Predicted effects of substitutions in a nanobody against a BppU N-terminal domain-containing protein

The most distinctive residue of this site is a phenylalanine in a target strand, where aromatic and aliphatic side chains alternate with polar and charged ones. The strand belongs to a BppU N-terminal domain-containing protein from Veillonella, and the binder is a nanobody. Both chains are numbered sequentially from the first residue shown.

Target sequence: MAKKGKSHAAEYDFTLDQGSDYRFQLEIYNSDDTPKDITKNTYVCKIRRDAEDEEVLTEAVATIISNNIVEFHFRDEDTGNIDTDGLNYQELTEATYDILQITPDGEVTRLVNGFCSVSPGISYH

Starting nanobody sequence: DVQLVESGGGLVQAGGSLRVSCAASGRTSSINTMGWFRQAPGKEREFVAAISLERNIRYYADSVKGRFTISRDSAKNTVYLQMNSLKPEDTAVYYCAASLRDAFLSSNRESVYDYWGQGTQVTVSS

Computed backbone of the complex, before any changes:
């Protein structure tokens, strides 16, 4: 029996395979298409089951690697700890994420929000 | 409707550079994401780069990171792909694609894109 909220991978922005590393980089620009100096900003990317005040499943390590590039790294030890609702190897756990930009002055901007999935594959390998 | 026309393809030697362009026309104000994909002979089409027009964020496939740059000219509804340090394995038909969705991280998925160009051939000789 399919669980409520189950969807195929084409509807998710990305999938985290439990116990595996996942990395992506963003190049950030100003509205005039010039590179944005992000070197003094803080970036946060958290995974939750629901967008509202639900438990954080895991959080990426954010690293500023140049003036306008930030890398998000979901480490294998962190993805391995995600509770997948007891689903078997072939079923995905639906999750939400957002990426927040925090300026030195404390201004918070949500750059991105969307859906991702967590595959319990490494737990069963 | 939106129409996309690629141009700028051609033959270039390994180590060289080439810029391809994608001109969008029609109802372009509804476009939120533009992307580049490529297809080599006998292979599946793969993601190259994308730009979120609203968020001003650019995203690249690992195989082109540091060598390729996606950019735009908003005055002309044109998106560019500057390809430097070209390798023979970059040989492919390059396709421009547009999405009505703000398809940030999912911009690497073909299913996100609503409109596609006809493609422009890039050939890198060794």
């Amino acid at each position: 029996m399919a669980k409520k909220g189950k969807s195929h991978a084409a509807e998710y922005d990305f999938t985290l395979d439990q116990g595996s590393d996942y990395r992506f980089q963003l190049e950030i620009y100003n509205s005039d298409d010039t590179p944005k100096d992000i070197t003094k900003n803080t970036y946060v990317c958290k995974i939750r089951r629901d967008a509202e005040d639900e438990e954080v499943l895991t959080e990426a390590v954010a690293t500023i690697i140049s003036n306008n590039i930030v890398e998000f790294h979901f480490r294998d030890e962190d993805t391995g700890n995600i509770d997948t609702d007891g689903l078997n190897y072939q079923e995905l756990t639906e999750a939400t994420y957002d990426i927040l930009q925090i300026t030195p002055d404390g201004e918070v901007t949500r750059l991105v929000n969307g859906f991702c999935s967590v595959s319990p594959g490494i737990s069963y390998h | 409707d939106v129409q996309l026309v690629e141009s700028g393809g051609g033959l270039v030697q390994a180590g060289g550079s080439l810029r391809v362009s994608c001109a969008a026309s029609g109802r372009t104000s509804s476009i939120n994401t533009m992307g580049w994909f490529r297809q080599a002979p006998g292979k599946e089409r793969e993601f190259v780069a994308a730009i979120s027009l609203e968020r001003n964020i650019r995203y690249y496939a690992d195989s082109v990171k540091g060598r390729f740059t996606i950019s735009r000219d908003s005055a002309k509804n044109t998106v560019y792909l500057q390809m430097n340090s070209l390798k023979p394995e970059d040989t492919a038909v390059y396709y421009c694609a547009a999405s009505l969705r703000d398809a940030f991280l999912s911009s690497n998925r073909e299913s996100v894109y609503d409109y596609w160009g006809q493609g422009t051939q890039v050939t890198v000789s060794s």

The phenylalanine is Phe24 of the target, followed along the strand by Gln25, Leu26, Glu27, Ile28 and Tyr29. In the starting design, leucine 105 of CDR3 sat against Phe24, Phe14 and Tyr97, while phenylalanine 104 lay against Leu26 and Val112. CDR2 ran beside the same strand: the backbones of asparagine 56 and arginine 58 were hydrogen-bonded to those of Tyr29 and Glu27. At the edge of the site, framework arginine 72 formed a salt bridge with Asp33. All structures and all effects on binding reported here were computed by structure prediction, not measured in a laboratory, and whether any of these designs truly binds is unknown.

The first candidate carried the substitution asparagine 56 to glutamate, in CDR2. It was predicted to bind much worse than the starting design, which remained the running best. Asparagine 56 had shared a backbone hydrogen bond with target Tyr29 and rested against Tyr29 and Asn30. With glutamate the model gave no reliable placement, so no replacement contacts could be read. A likely reason is charge, since glutamate brings a negative group close to the target's acidic Asp33.

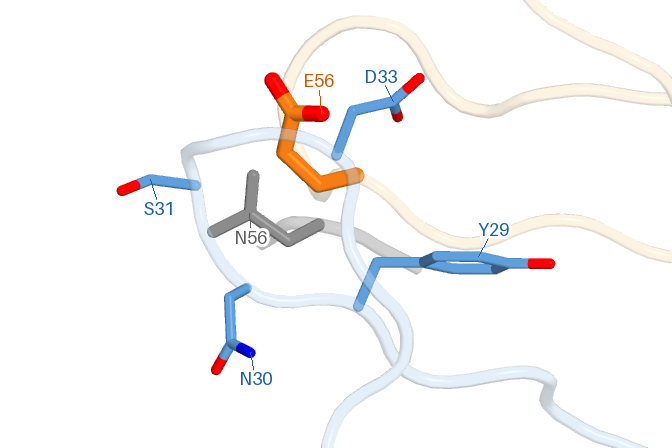
Close-up of asparagine 56 to glutamate, with target residues Tyr29, Asn30, Ser31 and Asp33; the old side chain is gray, the new one orange and the target blue. These views use one predicted model apiece and draw its polar contacts as dashes; the description keeps to bonds found in a majority of the models.

The next candidate changed arginine 58 to methionine, also in CDR2. The predicted effect was strongly negative, and the running best was unchanged. Arginine 58 had paired with target Glu27 through its backbone and lain against Tyr29 with its side chain. No dependable pose was obtained for the methionine variant. Methionine has no charge, which probably matters beside the acidic residues Glu27 and Asp33.

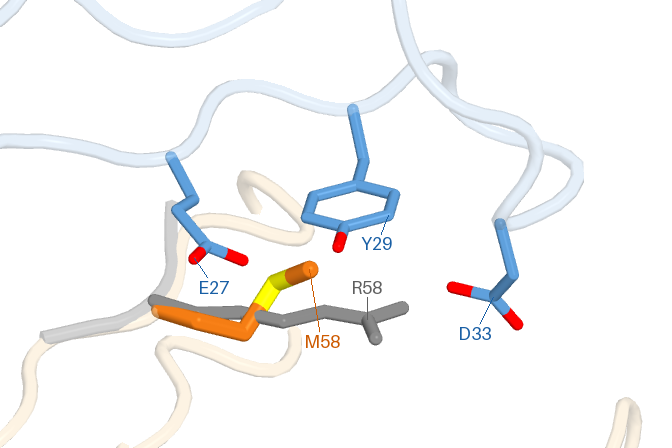
Close-up of arginine 58 to methionine, laid onto the earlier design's pose, with target residues Glu27, Tyr29 and Asp33.

Arginine 58 to histidine was then tried on the same starting design. This substitution, too, was predicted to impair binding severely, and the starting design was kept. The contacts at stake were the same: the backbone pairing with Glu27 and the packing against Tyr29. Again the model did not settle on a trustworthy arrangement. Histidine is aromatic and polar but mostly uncharged at neutral pH, so it would be expected to replace arginine's positive charge poorly.

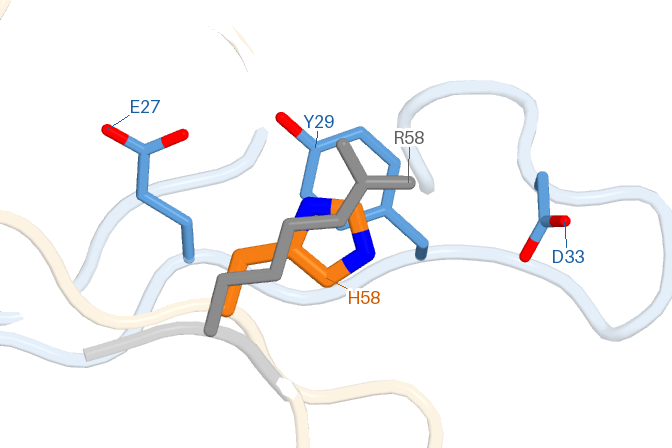
Close-up of arginine 58 to histidine, with target residues Glu27, Tyr29 and Asp33.

In the following candidate, serine 111 of CDR3 was changed to glycine. The modelled interface improved, and this design became the running best. Serine 111 had only grazed target Ala10, and glycine made no lasting contact. Elsewhere, isoleucine 57 shifted from Leu26 to Ile28, and arginine 58 gained a hydrogen bond to Tyr29. The smaller residue may simply fit more easily here, although these modest contact changes do not establish the cause.

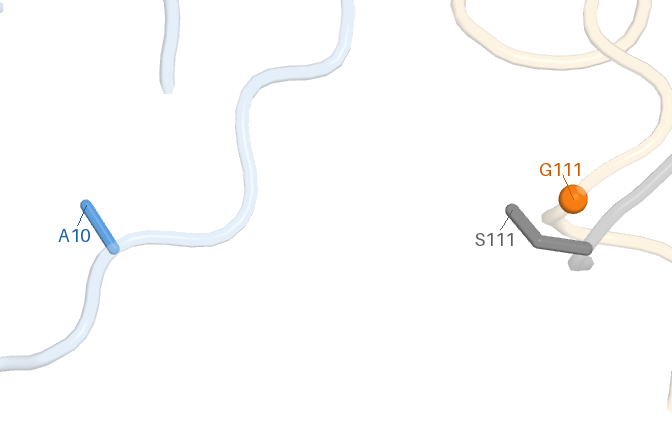
Close-up of serine 111 to glycine, with target residue Ala10.

On this new background, aspartate 102 of CDR3 was changed to alanine. The candidate ranked worse than the running best and was not carried forward. Neither aspartate nor alanine touched the target steadily. At a distance, the hydrogen bond from the side chain of arginine 55 moved from the backbone of Leu111 to that of Arg110, isoleucine 57 exchanged Ile28 for Leu26 and Leu111, and arginine 58 lost its hydrogen bond to Tyr29. This mixture of gains and losses does not explain the decline.

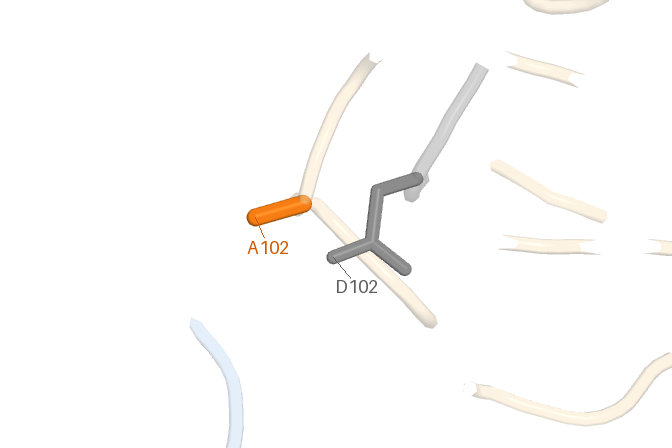
Close-up of aspartate 102 to alanine, with no target residue close enough to be drawn.

Arginine 58 to methionine was examined a second time, now with glycine 111 present. Binding was again predicted to be much worse, and the running best stood. In this background arginine 58 had more to lose, because it also formed a hydrogen bond to Tyr29 besides its backbone pairing with Glu27. The variant once more lacked a reliable pose. Methionine can offer a nonpolar surface to Tyr29, but it cannot supply arginine's charge or hydrogen bonding, which is the probable weakness.

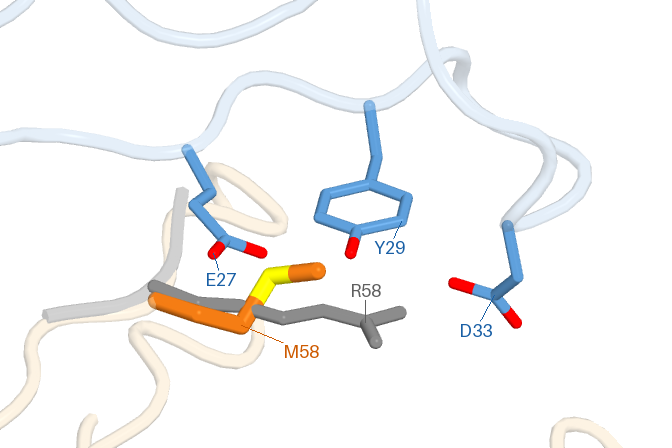
Close-up of arginine 58 to methionine in the glycine 111 background, laid onto the earlier design's pose, with target residues Glu27, Tyr29 and Asp33.

The substitution alanine 103 to proline came next, in CDR3. The modelled interface deteriorated sharply, leaving the running best in place. Both residues made only slight contact with target Asp13. Phenylalanine 104 gained contacts with Tyr97 and Ile99, and isoleucine 57 moved from Ile28 to Leu26, but leucine 105 lost Tyr97 and arginine 58 lost its hydrogen bond to Tyr29. Proline restricts the backbone, and this may have disturbed the loop that presents phenylalanine 104 and leucine 105.

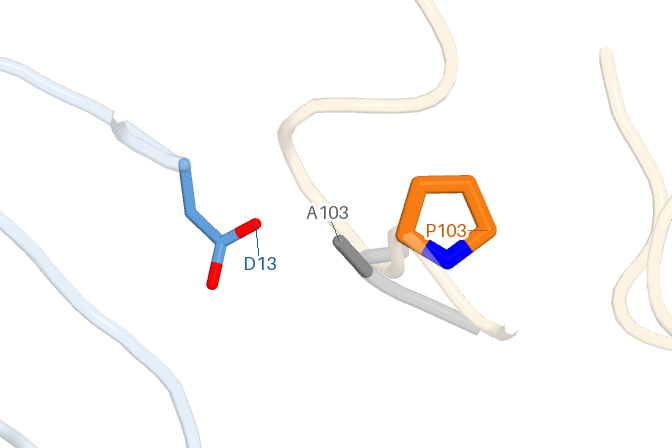
Close-up of alanine 103 to proline, with target residue Asp13.

Arginine 109 to phenylalanine was tested in the same loop. The candidate ranked level with the running best, so the design was left as it was. Arginine 109 had used its side chain to hydrogen-bond to the backbone of Tyr12 and had lain against Asp13; phenylalanine held no steady contact. Isoleucine 57 gained Leu26 and Leu111 but gave up Ile28, while leucine 105 lost Phe14 and arginine 58 lost its hydrogen bond to Tyr29. The even result suggests that the polar contacts of arginine 109 contributed little overall.

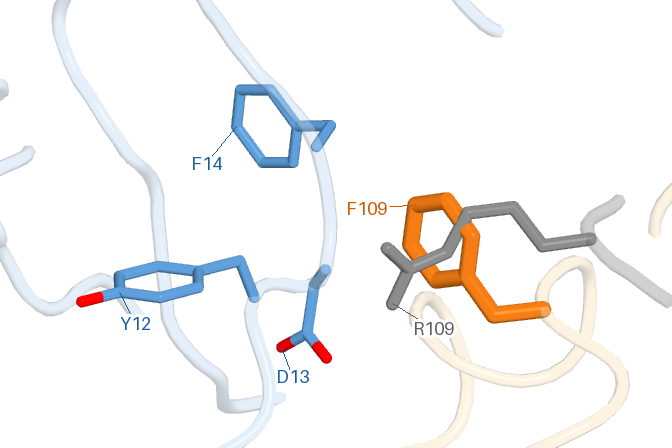
Close-up of arginine 109 to phenylalanine, with target residues Tyr12, Asp13 and Phe14.

Attention returned to CDR2 with arginine 58 to glycine. The predicted effect was negative, and large, so the running best was retained. Glycine still has a backbone that could in principle pair with Glu27, yet the model found no convincing placement. What it lacks is the side chain that had met Tyr29, together with its positive charge, and that loss is the likely problem.

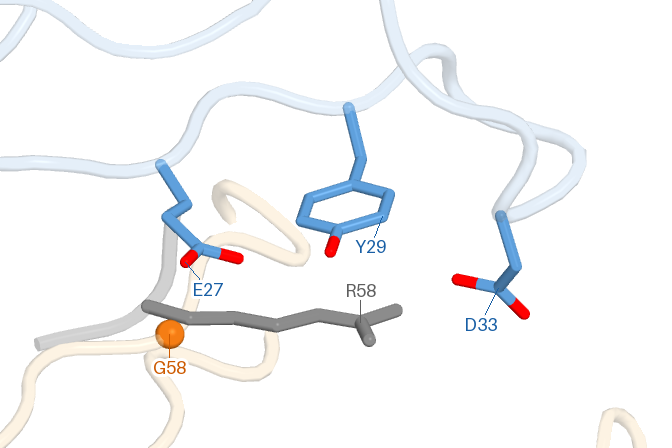
Close-up of arginine 58 to glycine, laid onto the earlier design's pose, with target residues Glu27, Tyr29 and Asp33.

A further candidate carried arginine 58 to isoleucine. It was predicted to bind far less well than the running best, which did not change. The arginine's backbone pairing with Glu27 and its contacts with Tyr29 could not be traced in a reliable new pose. Isoleucine restores bulk but not charge, so bulk alone appears insufficient at this position.

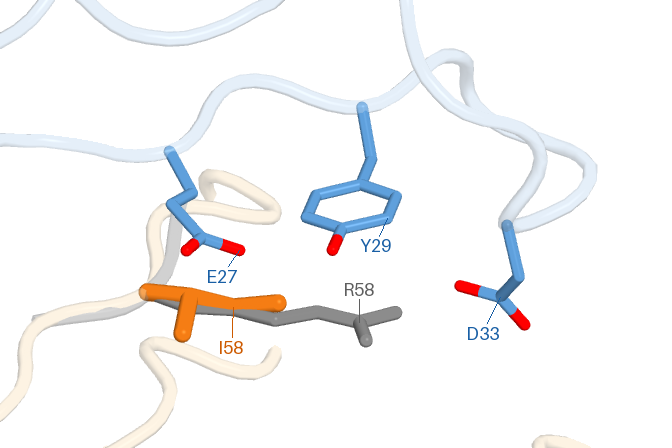
Close-up of arginine 58 to isoleucine, laid onto the earlier design's pose, with target residues Glu27, Tyr29 and Asp33.

At the neighbouring position, tyrosine 59 was changed to glutamate. This candidate ranked better and became the running best, now carrying both glycine 111 and glutamate 59. Tyrosine 59 had lightly touched Tyr22, Phe24 and Gln25; glutamate made similarly light contact with Phe24, Gln25 and Leu26. The clearer changes lay nearby. The side chain of asparagine 56 gained hydrogen bonds to the backbone of Asn30 and to Asp33, and that of arginine 55 gained one to the backbone of Arg110. Against this, arginine 58 lost its hydrogen bond to Tyr29 and arginine 72 its packing against Asp33. The improvement may therefore owe more to these added polar contacts than to glutamate 59 itself.

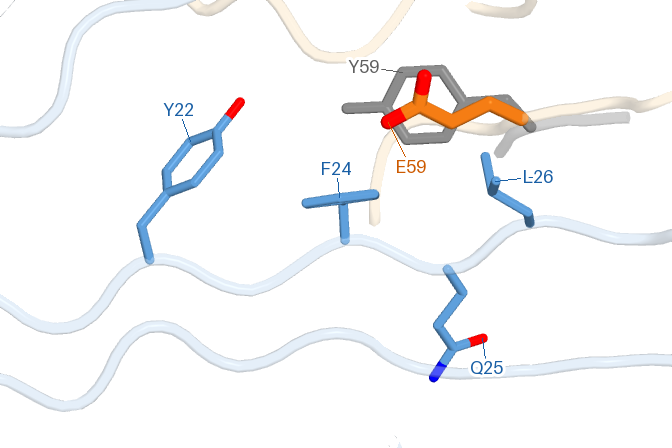
Close-up of tyrosine 59 to glutamate, with target residues Tyr22, Phe24, Gln25 and Leu26.

Phenylalanine 104 to valine was then introduced in CDR3. The modelled interface deteriorated greatly, and the running best was kept. Phenylalanine 104 had covered target Leu26, whereas the valine variant had no dependable pose. Valine is also nonpolar, but it is smaller and not aromatic, so it probably covers too little of this greasy surface.

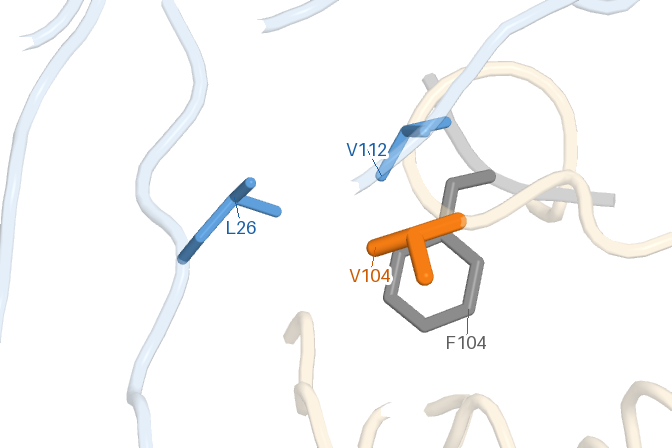
Close-up of phenylalanine 104 to valine, laid onto the earlier design's pose, with target residues Leu26 and Val112.

The substitution arginine 101 to lysine followed, at the start of the same loop. Binding was predicted to be much worse, and the design was not adopted. The side chain of arginine 101 had hydrogen-bonded to the backbone of Glu11 and rested against that residue. No reliable arrangement emerged with lysine. Since lysine keeps the positive charge, charge alone seems not to be enough; arginine's greater capacity for hydrogen bonding may be what counts.

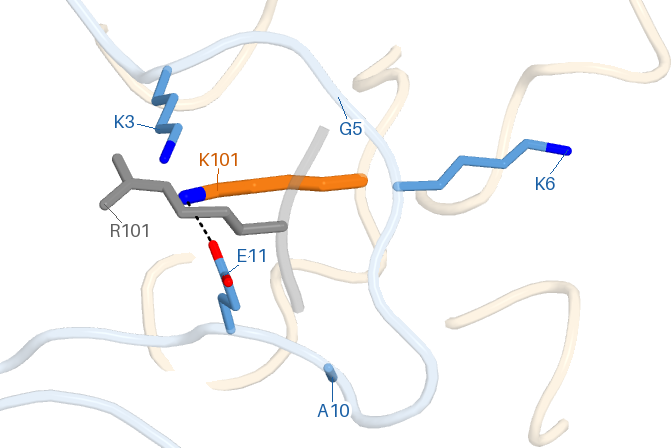
Close-up of arginine 101 to lysine, with target residues Lys3, Gly5, Lys6, Ala10 and Glu11.

Arginine 58 to leucine was tried on the running best with glutamate 59. The predicted effect was again strongly negative, and the running best held. Here arginine 58 formed a salt bridge with Asp33 in addition to its backbone pairing with Glu27 and its packing against Tyr29. Leucine cannot form a salt bridge, which plausibly accounts for much of the loss, although the variant's own pose was unreliable.

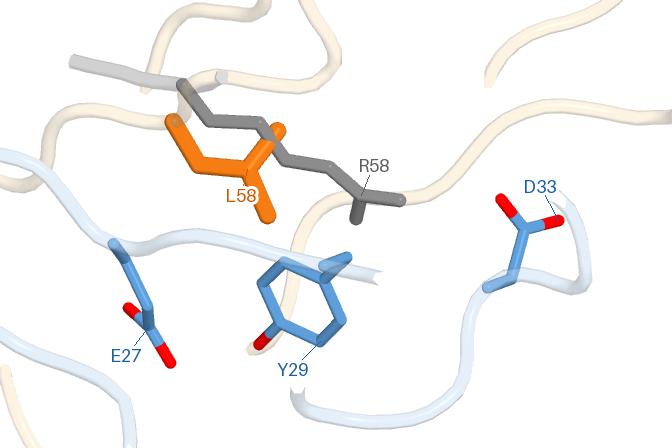
Close-up of arginine 58 to leucine, with target residues Glu27, Tyr29 and Asp33.

The next substitution was glycine 111 to arginine. It ranked far worse, and the running best was not replaced. Glycine 111 had only brushed Glu11, and no trustworthy contacts could be assigned to arginine. The large side chain was probably too bulky for a position where glycine had ranked above serine.

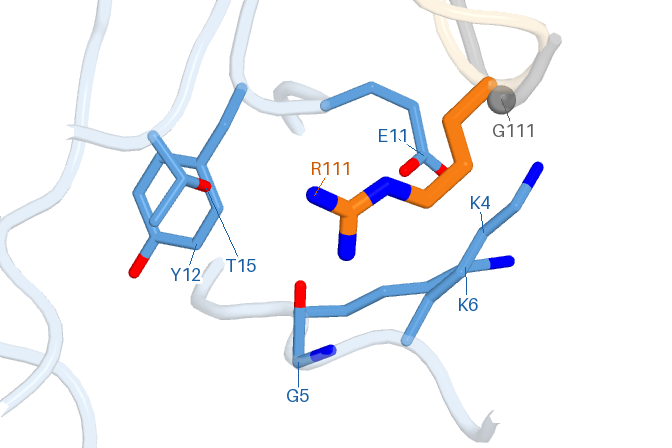
Close-up of glycine 111 to arginine, laid onto the earlier design's pose, with target residues Lys4, Gly5, Lys6, Glu11, Tyr12 and Thr15.

That closed the series. The overall best was the design carrying serine 111 to glycine and tyrosine 59 to glutamate, which ranked far better than the starting nanobody. Its modelled interface is only moderately certain.

Final nanobody sequence: DVQLVESGGGLVQAGGSLRVSCAASGRTSSINTMGWFRQAPGKEREFVAAISLERNIREYADSVKGRFTISRDSAKNTVYLQMNSLKPEDTAVYYCAASLRDAFLSSNREGVYDYWGQGTQVTVSS

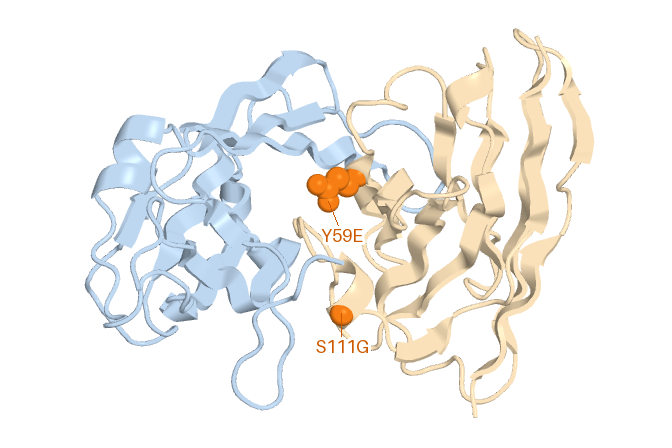
The whole final complex, with the target pale blue, the binder pale orange and the side chains that differ from the start shown as orange spheres.

Taken together, the predictions favor a binder that combines a nonpolar CDR3 tip with a polar, positively charged CDR2. Position 58 carries the clearest lesson: arginine was preferred to methionine, histidine, glycine, isoleucine and leucine, consistent with a need for positive charge near Glu27 and Asp33. Lysine was not tried there, so charge alone cannot be said to suffice. Position 56 suits asparagine, which can hydrogen-bond to Asp33, and glutamate is best avoided. Position 104 calls for a large aromatic side chain over Leu26, and leucine 105, though never varied, fills the neighbouring patch of Phe14, Phe24 and Tyr97.

Arginine is also favored at position 101, beside Glu11, where lysine did not serve. Position 111 should stay small, ideally glycine. Glutamate is favored over tyrosine at position 59, though perhaps through its effect on neighbouring residues. Aspartate 102 is worth keeping even though its role is unexplained, and proline should be kept out of position 103. Position 109 appears tolerant, since arginine and phenylalanine ranked alike, and may be the freest place for further change.